# Substitutions in a nanobody directed at a YdhG-like protein

The site on this YdhG-like domain-containing protein, from a Chloroflexota bacterium, poses a mixed chemical problem. Tyrosine and histidine rings lie among positively charged arginines and loops containing glycine and threonine, so a binder must cover nonpolar surface while compensating the polar groups it removes from water.

Target sequence: MAPTARRRTATTVATYIAALPADQARSLRRLRDTILATAPGGVTEVSYGVPGIRFPNGGRVHFGSRRGGLSLYAGHVSALFAHELTGFTIAGTTIHFTPDHELPIALIKRITRAVLARADERAATAKKRR

Starting nanobody (VHH): QVQLQESGGGLVQAGGSLRLSCTASGRTSSIQVMGWFRQAPGKEREFVATVNWFVNYADYADSVKGRFTISRDNAKNTVYLQMNSLKPEDTAVYYCAAIDADDGEYFPEFSYWGQGTQVTVSS

Backbone model:
Amino acid sequence: MAPTARRRTATTVATYIAALPADQARSLRRLRDTILATAPGGVTEVSYGVPGIRFPNGGRVHFGSRRGGLSLYAGHVSALFAHELTGFTIAGTTIHFTPDHELPIALIKRITRAVLARADERAATAKKRR
Amino acid sequence: QVQLQESGGGLVQAGGSLRLSCTASGRTSSIQVMGWFRQAPGKEREFVATVNWFVNYADYADSVKGRFTISRDNAKNTVYLQMNSLKPEDTAVYYCAAIDADDGEYFPEFSYWGQGTQVTVSS
């Protein structure tokens, strides 16, 4: 018989979000939907328990709940937006926000596009490493 | 920045049980996921199990479902792997690993690795 771990309930981004308090769920759905609308072909996934979206060019973003709020994991491109993120806590490349202090839609779109552009650069570089 | 220390490996008969522990120390505030990988001689390192540090989500390799259970104790920065119904094919070095949110170029990527603990299952 399969174990009682969360694996039995088919882990998806949708089921992850549904398990959160209502305000966090609403806020992460807003983030997810904005990213998907910005970048055609994005596919939701859960990677080692961390929900995210993978794009056809190999780019990725991840997001989730954490103590004290929510996080967007957009990687090193986050530094390009430091001046726009003044009102938010940044830990390394992780952007913290809350349901009551969300990232503006326009900023989410620009971060998403930067992730995609970085992924194109990384794909070109990876050919040389192989 | 983060050090991972495994314990609990050893020799056990087929059908037996072992419990592995892994404690994180150092700058642990950025850890998002902890888990276990294993590597048998001459094989690639393979995923075993992970647990999310902030929500109750665990994921398992198909080969261990129903036999292994991962759990965490956030206050002790420790993850556990309870391994039941062990088989000779579970023989491997088991590595603790952690995803660091701040290593964003390859997130999700396991940035920290332990030294490994040997698990040997005799038939």

All structures and outcomes here come from computation, and none is measured experimentally. Numbering is sequential along each chain and follows no antibody convention. Every substitution is in the binder, and each mutant is compared with its parent, the best design up to that point.

## Q32->E/Y106->S

The Q32->E/Y106->S mutant outperforms the starting design in silico and becomes the parent. In CDR1, Q32 rests against target Y73 and hydrogen-bonds to it; E32 keeps the hydrogen bond and adds a salt bridge to target R66. In CDR3, Y106 lies against target R122, whereas S106 has no persistent partner. The new charge pair plausibly helps, although its effect cannot be separated from removal of the bulky ring.

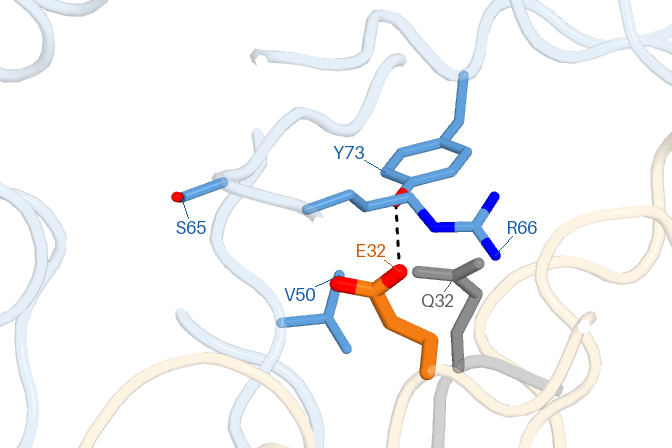
Q32->E is shown with the old side chain in gray, the new one in orange, and target V50, S65, R66 and Y73 in blue. Only one of the repeated predictions is pictured each time, with dashes for its possible hydrogen bonds; the text counts only contacts that most of the models share.

## T50->V/F110->Q

With T50->V/F110->Q, predicted affinity falls sharply. In the parent, T50 of CDR2 and F110 of CDR3 both contact target Y48. Valine removes a hydroxyl, and glutamine replaces an aromatic ring with a polar amide. The mutant cannot be placed reliably on the target, so poorer enclosure of that tyrosine is only an inference.

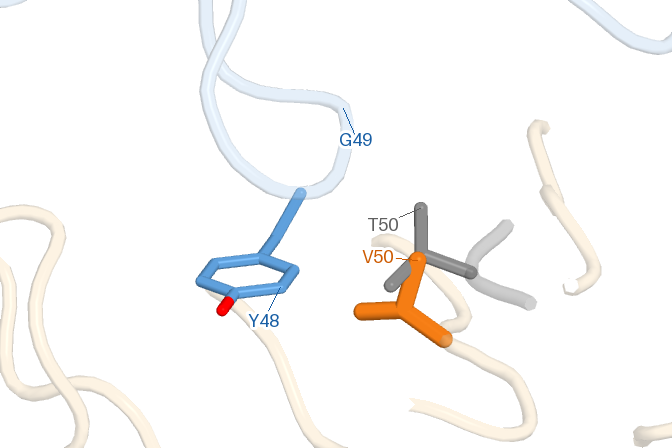
T50->V is shown with target Y48 and G49.

## Y57->Q/F107->L

The Y57->Q/F107->L mutant is predicted to bind worse. The parent's Y57, in CDR2, contacts target Y16, V46 and G49, while F107, in CDR3, sits against target V50, H62 and Y73. Losing both rings probably reduces the surface available for packing, but no dependable model of the complex confirms this.

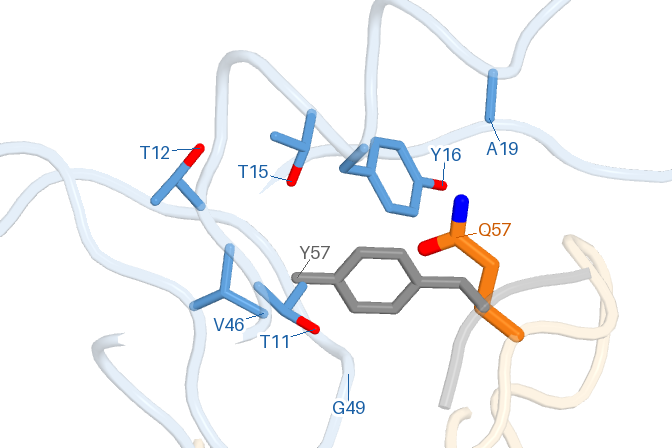
Y57->Q appears with target residues including Y16, V46 and G49.

## E105->Q/F107->V

E105->Q/F107->V underperforms the parent in silico. In CDR3, E105 hydrogen-bonds to target H76 and forms salt bridges with target R118 and R122. Glutamine has a similar shape but no charge, and valine is probably too short to fill the space occupied by F107. Either loss could matter, and the mutant's binding geometry remains uncertain.

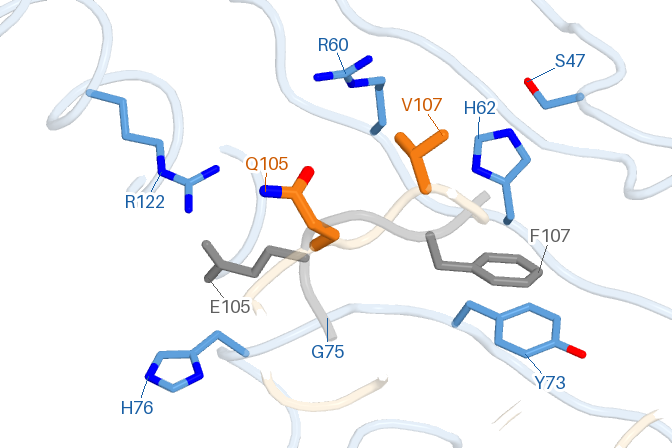
E105->Q/F107->V is drawn with target residues including H62, Y73, H76 and R122.

## I99->Y/F110->I

Predicted affinity falls steeply for I99->Y/F110->I. Both original CDR3 side chains lie against target Y48. The mutant gains a ring at one position and loses one at the other, which may spoil the fit around that tyrosine. Its own contacts cannot be assigned with confidence.

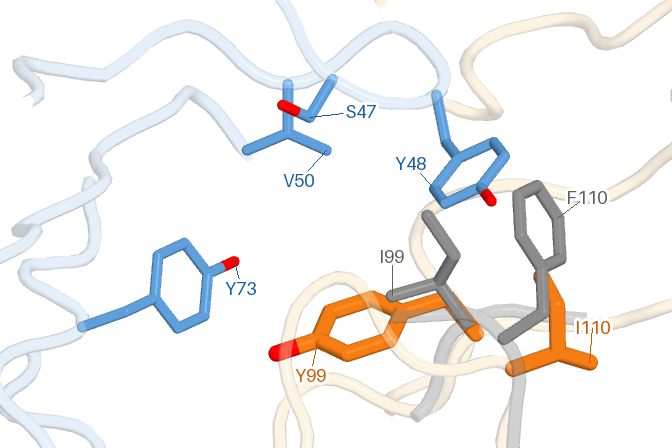
I99->Y/F110->I is shown with target S47, Y48, V50 and Y73.

## Y57->F/P108->S

With Y57->F/P108->S, predicted affinity rises substantially, and both substitutions are carried forward. The nanobody shifts on the target. F57 contacts target Y48 and G49, where Y57 meets Y16, V46 and G49. In CDR3, S108 contacts target R60, where P108 meets S47 and H62.

Elsewhere, binder D102 gains a backbone hydrogen bond to target T93, and binder S106 settles against target R60 and V61. Removing the tyrosine hydroxyl and the backbone constraint of proline may allow a better seating, but neither substitution can be credited alone.

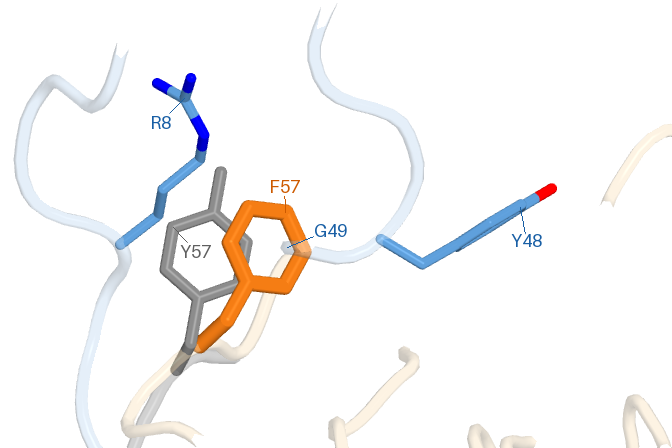
Y57->F is shown with target R8, Y48 and G49, with the old binder superimposed on the new pose.

## E105->D/S106->Y

The E105->D/S106->Y mutant is predicted to bind worse than the new parent. E105 forms a salt bridge with target R118 and a hydrogen bond to the backbone of target H76. D105 holds no lasting contact, which suggests that the charge needs glutamate's longer reach.

Y106 lies against target R60, Y73, A74 and G75, but lacks the hydrogen bonds that S106 makes to target H62 and Y73. Binder S108 also loses contact with target R60.

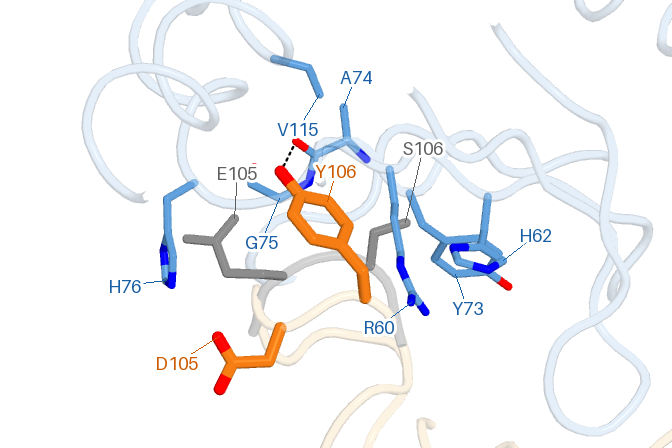
E105->D/S106->Y appears with target residues including R60, H62, Y73 and H76.

## S30->D/G104->Y

S30->D/G104->Y underperforms by a wide margin in silico. In CDR1, S30 only grazes target R66, and D30 likewise stays peripheral to target R66 and R67. In CDR3, G104 brushes target G75, H76 and T93, while Y104 finds no stable partner.

New hydrogen bonds form elsewhere, but binder V33 and I99 lose contact with target Y48, as does binder D102 with target A91. A large ring in place of glycine may distort the loop and disturb this packing.

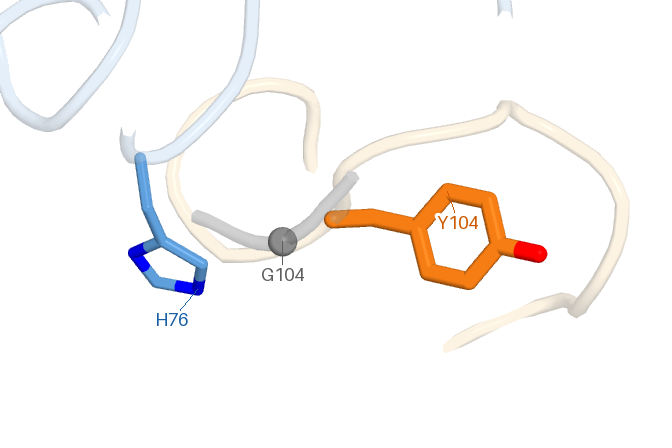
G104->Y is drawn with target H76.

## A58->W/F107->M

The A58->W/F107->M mutant is predicted to bind much worse. In CDR2, A58 makes no consistent contact, and W58 only skims target R8. M107 retains the contacts of F107 with target V50, H62 and Y73, and adds a backbone hydrogen bond to target S47. However, binder E105 and S106 lose hydrogen bonds to target H76 and H62, respectively. A flexible thioether may support the loop less well than a rigid ring, although the added tryptophan could also contribute.

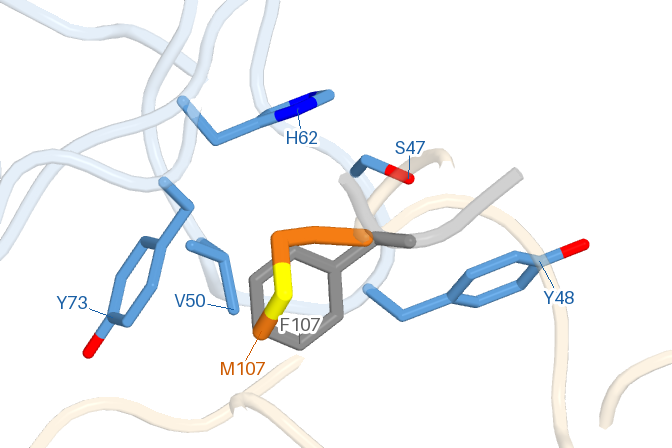
F107->M is shown with target S47, Y48, V50, H62 and Y73.

## F54->L/E105->I

For F54->L/E105->I, predicted affinity falls markedly. The parent's F54, in CDR2, lies against target R66, and E105 engages target H76 and R118. Leucine offers arginine no aromatic face, and the isoleucine side chain can form neither a salt bridge nor a hydrogen bond. These explanations are tentative because the mutant complex is poorly defined.

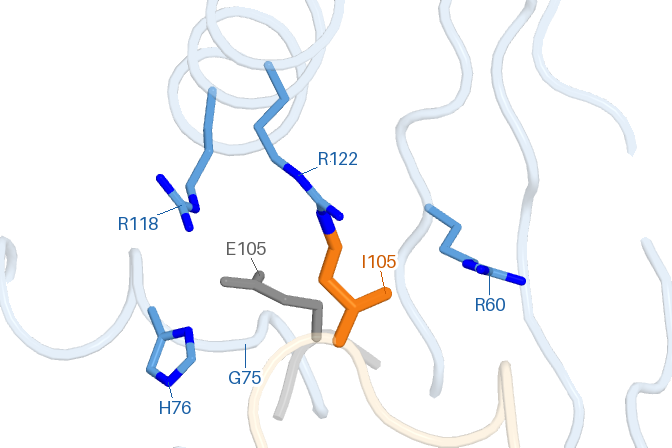
E105->I appears with target R60, G75, H76, R118 and R122.

## F54->Y/F110->L

F54->Y/F110->L strongly underperforms the parent in silico. It adds a hydroxyl to the ring beside target R66 and removes the ring beside target Y48. No reliable binding mode emerges. Together with the earlier glutamine and isoleucine mutants, the result suggests that binder position 110 needs more than hydrophobicity, though a penalty from Y54 is not excluded.

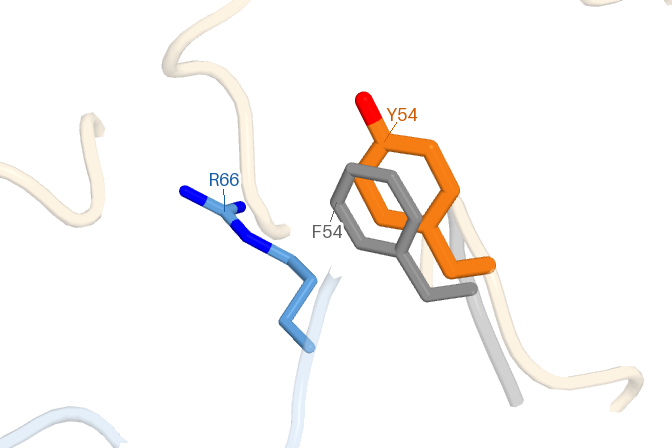
F54->Y is shown with target R66, with the mutant superimposed on the parent's pose.

## F107->H/F110->K

The F107->H/F110->K mutant is predicted to bind far worse. Histidine puts a smaller, polar ring where F107 meets target V50, H62 and Y73, and lysine puts a charge where F110 meets target Y48. Both are probably costlier to bury than phenylalanine, but the mutant's placement is too uncertain to interpret.

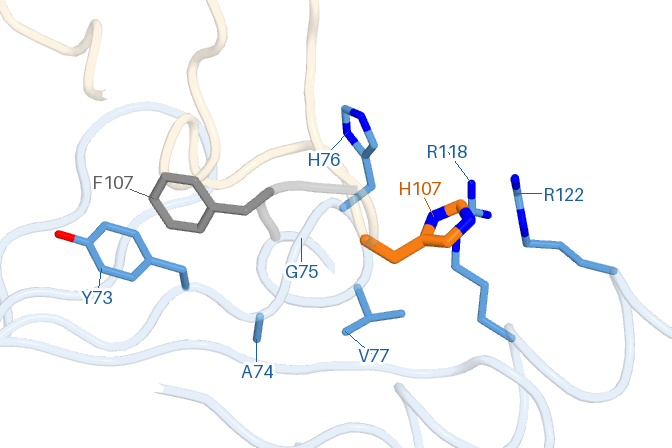
F107->H is drawn with target residues including Y73, H76, R118 and R122, with the mutant overlaid on the parent's pose.

## A101->P/F110->W

Predicted affinity rises with A101->P/F110->W, and this mutant becomes the parent. In CDR3, P101 preserves alanine's contact with target Y73 and its backbone hydrogen bond to target T94, and adds one to target T93. W110 lies against target Y48 as F110 does, and also hydrogen-bonds to it.

Binder E105 loses its hydrogen bond to target H76 and its packing against R118, and binder S106 leaves target R60. A stiffer loop, a larger ring able to donate a hydrogen bond, or both may outweigh these losses.

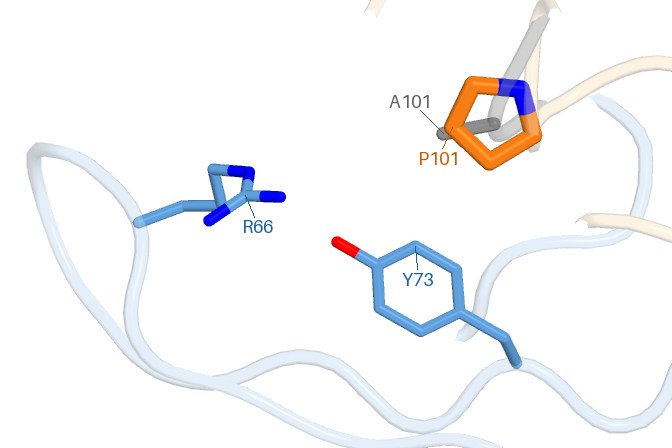
A101->P is shown with target R66 and Y73.

## N52->D/D102->N

N52->D/D102->N underperforms severely in silico. In CDR2, N52 hydrogen-bonds to the backbone of target Y48. In CDR3, D102 touches target A91 and hydrogen-bonds to target T93 and T94. The exchange preserves net charge but relocates donors and acceptors, which may leave these polar groups mismatched. The mutant yields no trustworthy complex in which to check this.

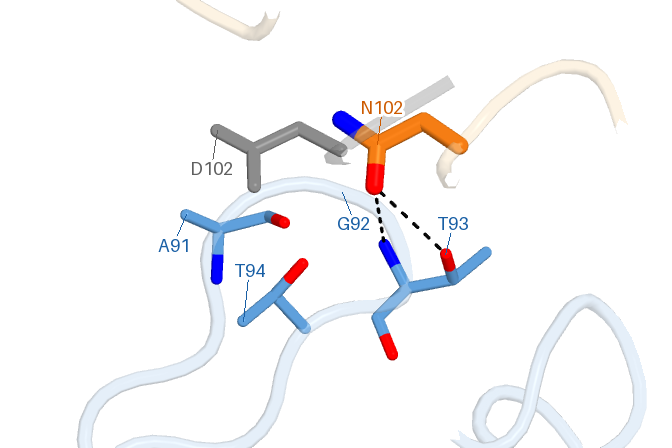
D102->N appears with target A91, G92, T93 and T94.

## F57->W/S106->Y

With F57->W/S106->Y, predicted affinity falls considerably. W57 contacts target Y48 and G49, just as F57 does. S106 only brushes target Y73 and G75, whereas Y106 rests against target R60, and binder E32 gains contact with target V50. The contacts do not explain the decline, although tyrosine at position 106 again accompanies the less favored design.

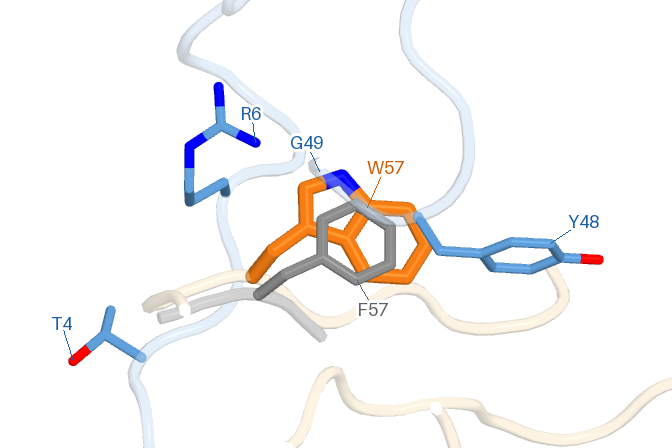
F57->W is drawn with target T4, R6, Y48 and G49.

## Q32->E/Y57->F/A101->P/Y106->S/P108->S/F110->W

The best design overall combines these substitutions. It is predicted to bind far better than the starting nanobody, and its interface is modelled with confidence.

Final sequence: QVQLQESGGGLVQAGGSLRLSCTASGRTSSIEVMGWFRQAPGKEREFVATVNWFVNFADYADSVKGRFTISRDNAKNTVYLQMNSLKPEDTAVYYCAAIDPDDGESFSEWSYWGQGTQVTVSS

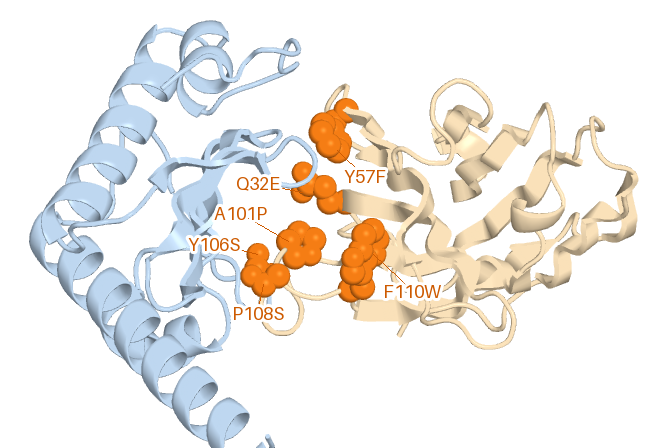
The whole final complex is shown with the target in pale blue, the binder in pale orange, and side chains that differ from the start as orange spheres.

## What the target wants from a binder

Because substitutions come in pairs, preferences at single positions are inferred. The predictions favor enclosing target Y48 with binder V33, T50, F57, I99 and an aromatic residue at 110, tryptophan in the best design. They also favor phenylalanine at binder position 107, against target V50, H62 and Y73.

Around this core, the favored design pairs glutamates with arginines: binder E32 with target R66, E105 with target R118 and R122, and E109 with target R122. Binder P101, D102 and G104 hydrogen-bond to the target's T93–T94 loop, and binder N52 to the backbone of target Y48.

The predictions argue against nonaromatic residues at binder position 110, replacing F107, shortening or neutralizing E105, and exchanging the amide and acid at 52 and 102. They likewise disfavor designs with glutamine or tryptophan at 57, or with tyrosine at 104 or 106, where small residues are preferred.